# Fitting a nanobody to a cupin domain

A strand-borne tyrosine, offering both an aromatic face and a hydrogen-bonding hydroxyl, is the landmark of this site on the target, a cupin type-1 domain-containing protein. The binder is a 123-residue nanobody, and numbering runs sequentially along each chain, not by an antibody scheme. Every structure here is predicted, and every verdict on binding is computed from those models, not measured.

Target sequence: MPINKEGKVDKGWGYELIFASNDLYCGKIMVFNRKGAKFSMHYHAKKDESWFVNAGKFLLSWIDTKDATLYTKELNEGDTWRNIPFLPHQVQCLTDNGSITEVSTADDPNDNYRIIKGDNQTSPATTEEK

Starting nanobody: EVQLVESGGGVVQPGGSLRLSCAASGFTGSVLFTYWYRQAAGIERELIASIISSGASHYVDSVKGRFTISRDNSENTMYLQMNSLRAEDTGLYYCTALILPRTGGGETKGVYWGQGTLVTVSS

In silico complex, binder last:
Amino acid sequence: MPINKEGKVDKGWGYELIFASNDLYCGKIMVFNRKGAKFSMHYHAKKDESWFVNAGKFLLSWIDTKDATLYTKELNEGDTWRNIPFLPHQVQCLTDNGSITEVSTADDPNDNYRIIKGDNQTSPATTEEK
Amino acid sequence: EVQLVESGGGVVQPGGSLRLSCAASGFTGSVLFTYWYRQAAGIERELIASIISSGASHYVDSVKGRFTISRDNSENTMYLQMNSLRAEDTGLYYCTALILPRTGGGETKGVYWGQGTLVTVSS
């Protein structure tokens, strides 16, 4: 079944294609459209999410909730990652194109708490970015 | 040198209140976000609350409604107001901070810890 265009959300780093969203869970595909594209480092107070890297390479940064230490890791095609509530995270696309599938608990656009703004976004954003 | 110093701990009866402070110094710029943790004897350290520079704050369920975190951006000081204290709140309380110090010629990112302040709730 093709992804419906009504689920597309444009972002300064690319776009999201939302293919499922209800009170229990959300599924989306994040598409990064250029090398260097990144979203803000942020955390969620409620949302619990997991990623699967569909294509490309990413630099992941996160702050671990157990020791408050900033870590980095390269994510490659086929890798997975989980962001539990309160865990700050950021990815930067290292390739010309990149794509990540996210599954999560129910999505709430207001449950997105930015710590560090992305400084190298090339598209103007008139709304809050992830 | 960057320092975080917690204060305000002490001994209090169940149902009482305490206000903890976490003062950040030794840098120019702002604390970008803070976790508060607590650690009871023989137990792993537990994340209890967070606050970002805008003042938005969040709590784990065990303290929600009883604890309030806040900050004074002009002083780089974070506060934890603890009300309706219970015996299980006894422990050593720490703050942490993500700091992006502004120094001549560059930025240094780092997460820093305080030494902790002891809270004892005893009947």
């Amino acid at each position: 079944m093709p992804i419906n265009k009504e689920g597309k959300v444009d972002k300064g780093w690319g776009y999201e294609l939302i293919f499922a969203s209800n009170d229990l869970y959300c599924g989306k595909i994040m598409v990064f459209n250029r090398k260097g594209a990144k979203f803000s480092m942020h955390y969620h107070a409620k949302k619990d999410e997991s990623w699967f890297v569909n294509a490309g390479k990413f630099l992941l940064s996160w702050i671990d909730t157990k020791d408050a230490t900033l870590y980095t890791k390269e994510l490659n095609e086929g890798d997975t990652w989980r962001n539990i509530p309160f865990l700050p995270h950021q990815v930067q696309c290292l390739t010309d194109n990149g794509s990540i599938t996210e599954v999560s608990t129910a999505d709430d656009p207001n449950d997105n708490y930015r710590i560090i703004k992305g400084d190298n976004q090339t598209s103007p954003a008139t709304t809050e970015e992830k | 040198e960057v320092q975080l110093v917690e204060s305000g701990g002490g001994v209090v009866q169940p149902g009482g209140s305490l206000r903890l402070s976490c003062a950040a110094s030794g840098f120019t710029g702002s604390v970008l976000f803070t976790y508060w943790y607590r650690q009871a004897a023989g137990i792993e350290r537990e994340l209890i609350a967070s606050i970002i520079s805008s003042g938005a704050s969040h709590y784990v369920d065990s303290v929600k409604g009883r604890f309030t975190i806040s900050r004074d951006n002009s002083e780089n000081t974070m506060y934890l107001q603890m009300n309706s204290l219970r015996a299980e709140d006894t422990g050593l309380y720490y703050c942490t901070a993500l700091i992006l110090p502004r120094t001549g010629g560059g930025e240094t990112k780092g997460v820093y810890w305080g030494q902790g302040t002891l809270v004892t709730v005893s009947s």

That tyrosine is target Y43, which faces the nanobody's CDR2 along with target Y113. In CDR1, binder F33 rests against target I63, P88 and I115, while framework residues Y37 and W113 hydrogen-bond to the target backbone at T65 and D67. Each mutant is built on the best design so far, called the baseline.

## The CDR contacts around the target's aromatics and isoleucines

Y35L+H58N comes out ahead of the starting design in the prediction. Binder Y35 lies against target T65 and hydrogen-bonds to the F86 backbone, whereas leucine touches A68. Binder N58 keeps the histidine's hydrogen bond to target Y43 and its contact with F86, but lets go of A45 and Y113. The bond from binder W113 to target D67 also disappears. These losses don't explain the gain, and neither mutation can be credited alone. Both enter the baseline.

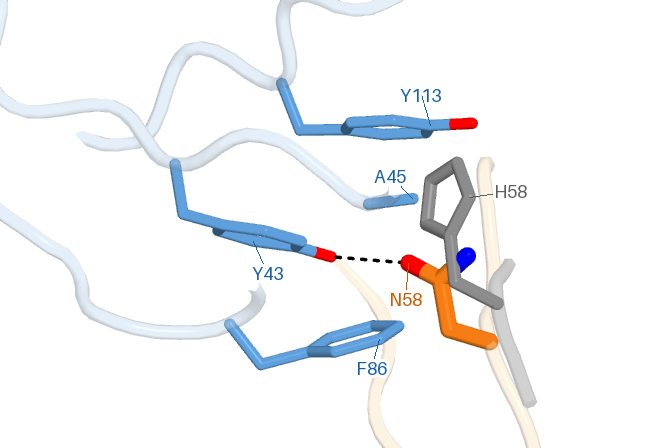
H58N beside target Y43, A45, F86 and Y113, with the old side chain gray, the new one orange and target residues blue. The close-ups each come from a single predicted structure, whose polar contacts are dashed; the discussion ignores those that don't recur across predictions.

L98F, in CDR3, is predicted to impair binding severely. The leucine touches target I116, but with phenylalanine the nanobody has no reliable placement. The ring may be hard to accommodate among its present neighbours, and the baseline stands.

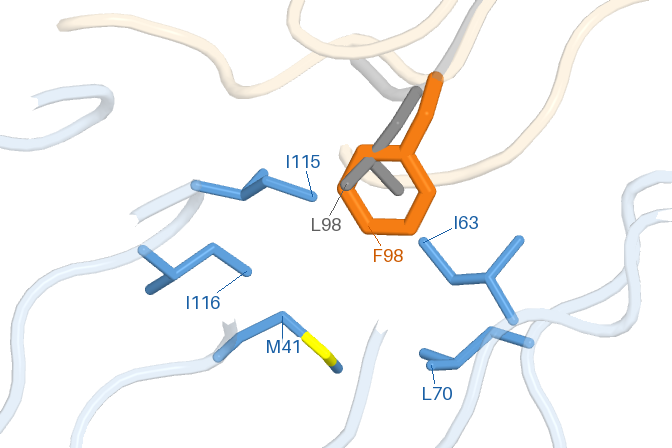
L98F with target M41, I63, L70, I115 and I116.

Predicted affinity is far lower for I52Y+A56L. In the baseline, binder I52 sits against target Y43 and Y113, and binder A56 also meets Y113. The mutant yields no convincing complex, so crowding by one or both larger side chains is only an inference.

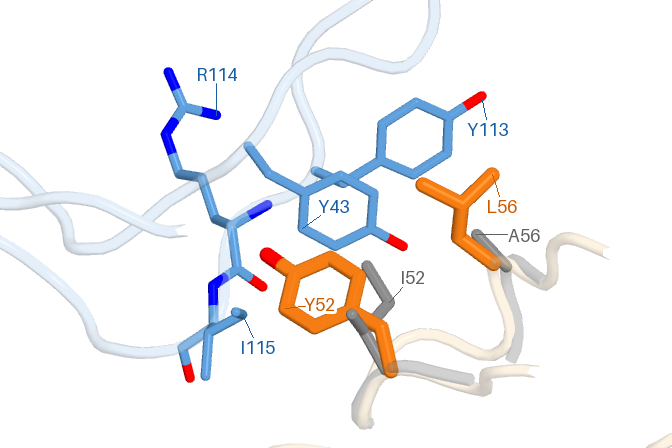
I52Y+A56L laid onto the earlier design's pose, near target Y43, Y113, R114 and I115.

F33Y falls far behind in the prediction. Tyrosine reaches the same target residues as phenylalanine (Y43, I63, P88 and I115), while binder L47 regains target F86 and binder W113 recovers its backbone bond to D67. The contacts don't account for the drop. One possibility is the cost of taking a hydroxyl out of water and into largely nonpolar surroundings.

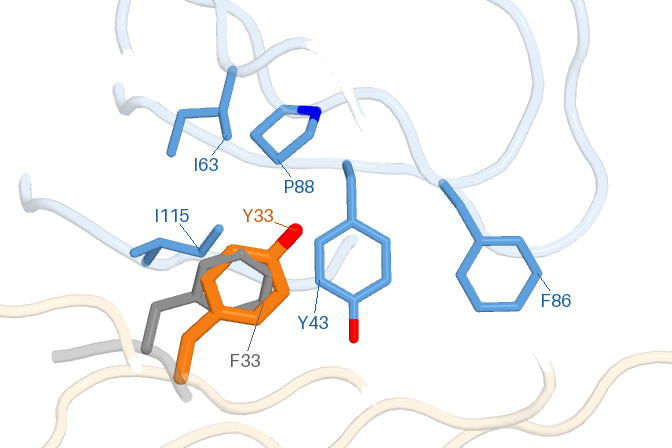
F33Y among target Y43, I63, F86, P88 and I115.

F33Y+I52W is expected to hurt badly. The model cannot settle on a binding mode, so what becomes of the old contacts is unknown. Tryptophan may be too large for the isoleucine's place against target Y43 and Y113, but F33Y alone could explain the result.

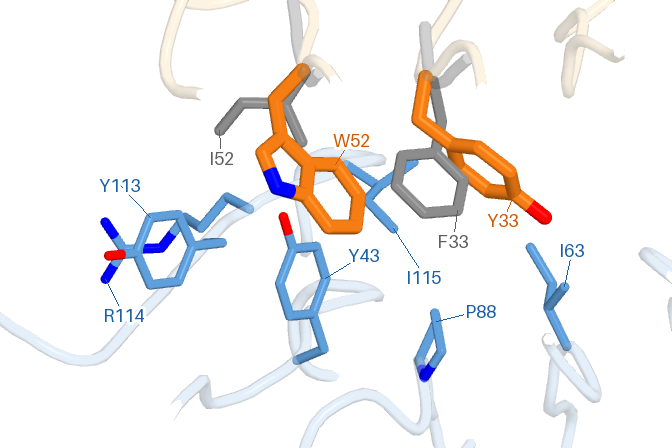
F33Y+I52W overlaid on the earlier pose, with target Y43, I63, P88, Y113, R114 and I115.

S50D is predicted to weaken binding sharply. Serine and aspartate both just graze target Y43, so the contacts offer no reason. A carboxylate is costly to strip of water, and this one may be entering the interface with no positive partner to compensate.

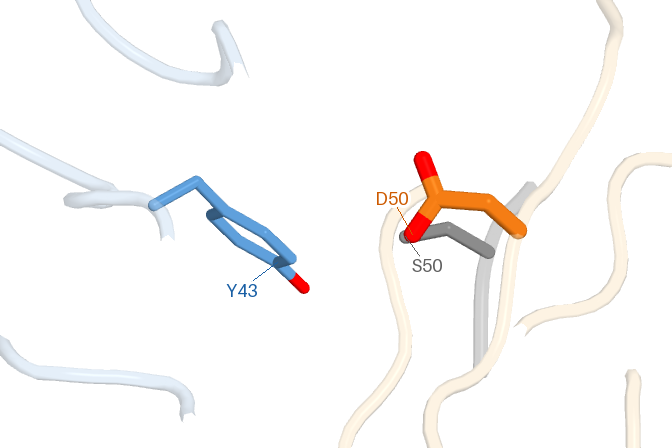
S50D next to target Y43.

F33L+S53R comes out behind in the prediction. Of the phenylalanine's target partners, leucine retains only I115, though binder L47 picks up target F86. Position 53 makes no lasting contact as serine or arginine. Losing the ring's reach is the likelier cause, but the two mutations aren't separated. The baseline remains Y35L+H58N.

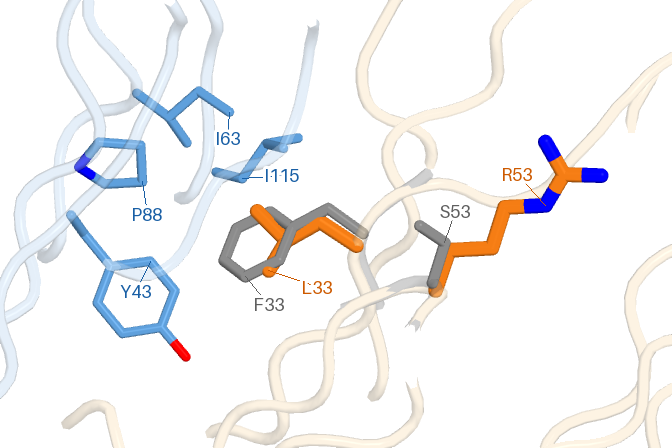
F33L+S53R with target Y43, I63, P88 and I115.

## CDR3 and CDR2 along the target's Y113–I116 strand

K109F is predicted to improve binding. Lysine touches target L70, and phenylalanine spans both L70 and I116, a nonpolar pair that plausibly suits a ring better than a charged side chain. Binder E107 also forms a salt bridge with target K38, so the benefit may not be purely local. Meanwhile, binder F33 slips off target I63 and P88, and binder Y37 off A68. K109F joins the baseline.

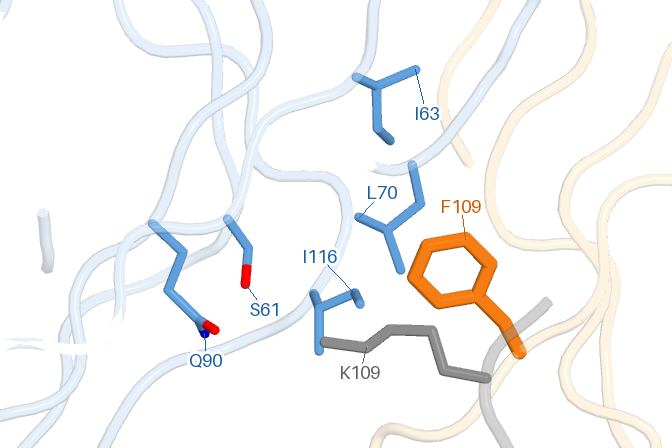
K109F with target S61, I63, L70, Q90 and I116.

With I52E, predicted affinity is much lower. Isoleucine lies against the rings of target Y43 and Y113, whereas the glutamate mutant cannot be placed with confidence. A negative charge is probably a poor substitute for hydrocarbon against those aromatic surfaces.

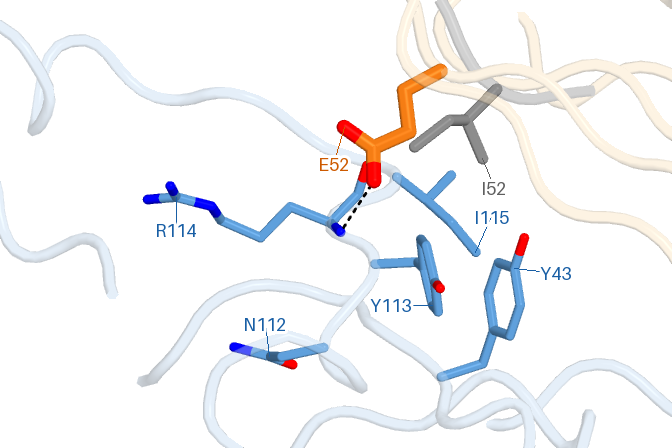
I52E laid onto the earlier pose, near target Y43, N112, Y113, R114 and I115.

G104P is expected to hurt. Neither residue holds a contact with the target, yet the salt bridge from binder E107 to target K38 is lost, while binder Y37 returns to target A68. Proline restricts the backbone far more than glycine does, so it may reshape CDR3 and pull E107 away. Glycine stays.

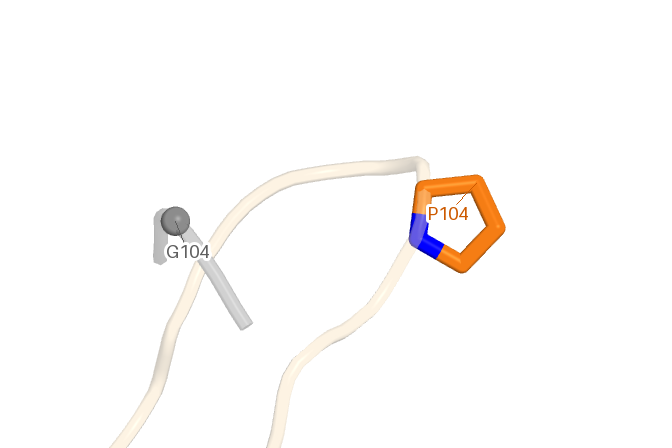
G104P with the old binder laid onto the new pose and no target residue close enough to draw.

L98F, now made on the baseline carrying K109F, is predicted to strengthen binding. Here the leucine touches target I63 instead of I116, and phenylalanine keeps I63 while adding A68. Binder F33 gains target I63, T65 and P88 but leaves Y43. Binder N58 also loses its hydrogen bond to Y43, and binder L32 eases away from target I116.

The same mutation falls far behind in the prediction when position 109 is lysine. Presumably F109 shifts how CDR3 sits and gives the second ring somewhere to go, which shows why a rejected mutation can deserve another look once its surroundings change. L98F is carried forward.

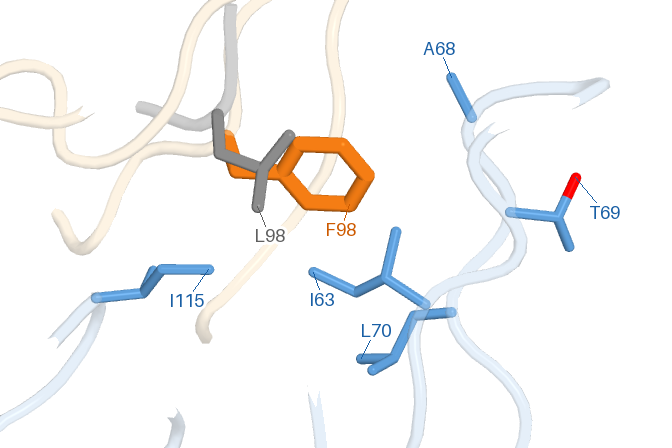
L98F with target I63, A68, T69, L70 and I115.

## CDR1 and CDR3 around target I115, I116 and A68

L32W+L35H lands far behind in the prediction. In the baseline, binder L32 only brushes target I115 and I116, and binder L35 rests on T65. The mutant has no dependable binding mode. Tryptophan's bulk, histidine's polarity or both could be responsible.

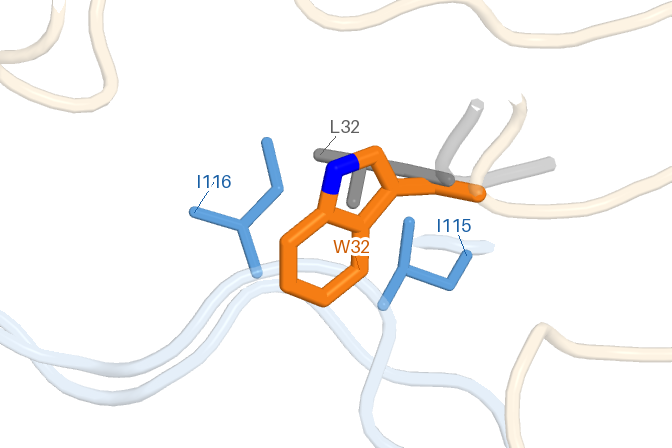
L32W beside target I115 and I116.

Predicted affinity is higher for L32R+P101L. Where leucine makes glancing contact, binder R32 lies along target I115 and hydrogen-bonds to its backbone. Arginine suits such a spot because its long stem can cover a nonpolar side chain while its tip reaches a carbonyl. Position 101 has no persistent contact either way, which points toward R32, although removing a proline could also alter CDR3. Both mutations enter the baseline.

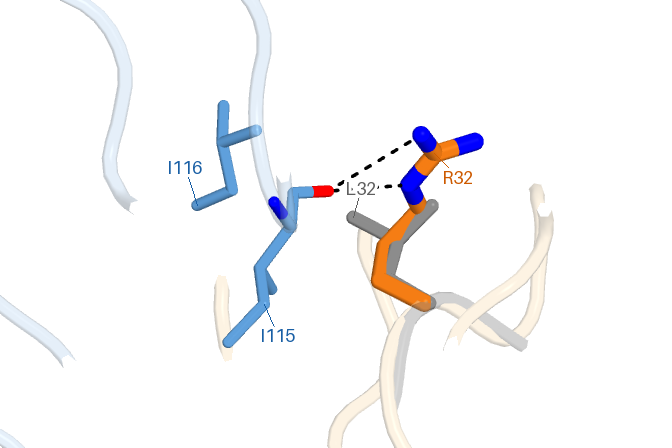
L32R beside target I115 and I116.

F109Y is predicted to impair binding greatly. By now, binder F109 nestles among target M41, I63, I115 and I116, and tyrosine retains only I116. The hydroxyl probably keeps the ring from settling into this greasy patch.

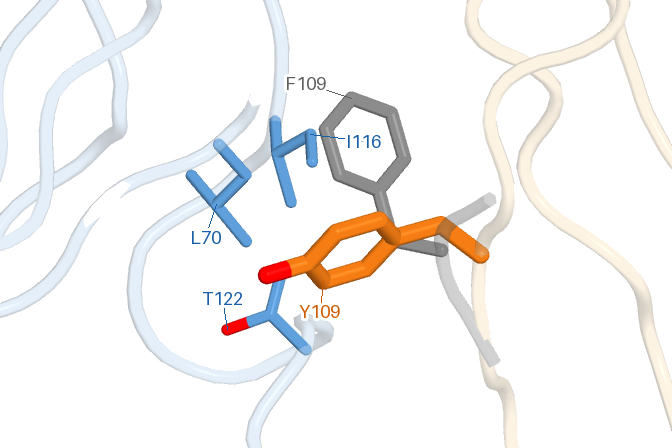
F109Y with the old binder laid onto the new pose, near target L70, I116 and T122.

T96Y is expected to hurt a great deal. The compact threonine sits against target A68, and with tyrosine no trustworthy complex emerges. There may be too little room for a ring, especially as binder Y37, F98 and W113 also touch that alanine.

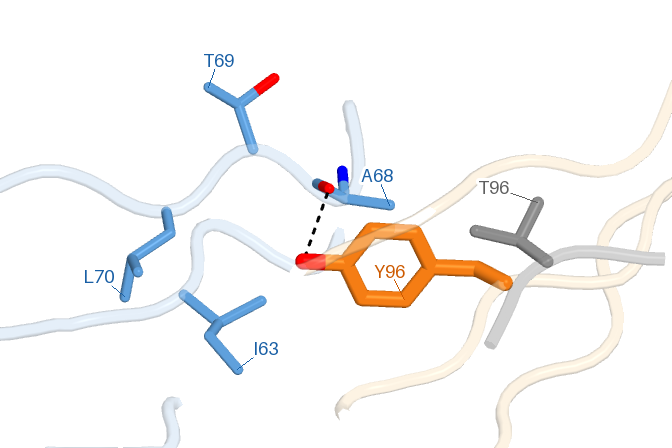
T96Y with target I63, A68, T69 and L70.

For F33A+A56S, predicted affinity is far lower. Binder F33 covers target I63, T65, P88 and I115, and binder A56 meets Y113, but the mutant's placement is too uncertain to read. Removing the ring is the obvious suspect, though a polar serine at position 56 may contribute. Neither mutation is kept.

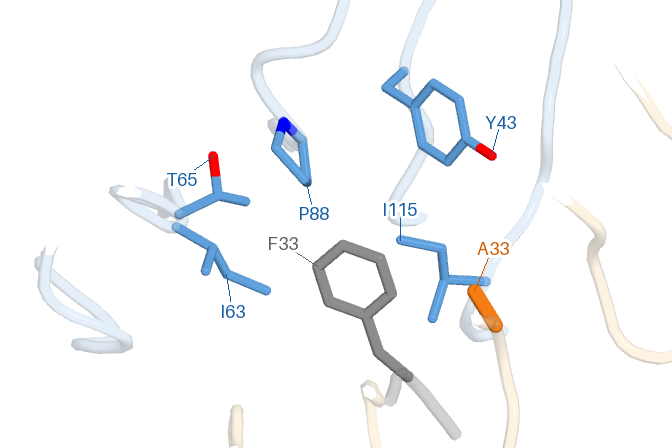
F33A with target Y43, I63, T65, P88 and I115.

## The interface as a whole

The best design overall is L32R+Y35L+H58N+L98F+P101L+K109F. It comes out far ahead of the starting nanobody in the prediction, with a confidently modelled interface.

Final sequence: EVQLVESGGGVVQPGGSLRLSCAASGFTGSVRFTLWYRQAAGIERELIASIISSGASNYVDSVKGRFTISRDNSENTMYLQMNSLRAEDTGLYYCTAFILLRTGGGETFGVYWGQGTLVTVSS

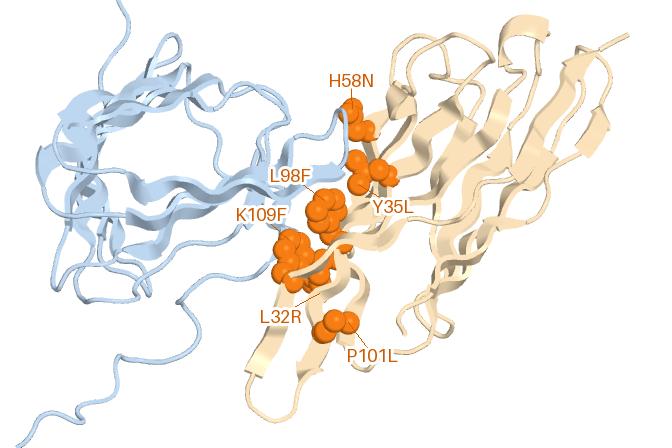
The final complex, with the target pale blue, the binder pale orange and side chains that differ from the start as orange spheres.

The predictions favor covering the target's nonpolar surface around I63 and I115 with phenylalanines at binder positions 33, 98 and 109, with F98 welcome only once F109 is present. Beside them, they favor an arginine at 32 that reaches the target's I115 backbone, along with leucine at 35 and asparagine at 58, although each of these is supported only as half of a pair. Modest side chains appear to suit the flanks: binder I52 against target Y43 and Y113, A56 against Y113, and T96 against A68. Framework Y37 still holds the target's T65 backbone.

The changes to avoid, according to the predictions, are a hydroxyl on ring 33 or 109, an acid at 50 or 52, a bulky ring at 96 and proline at 104. On the weaker evidence of double mutants, they also disfavor shrinking residue 33 or enlarging 52 and 56.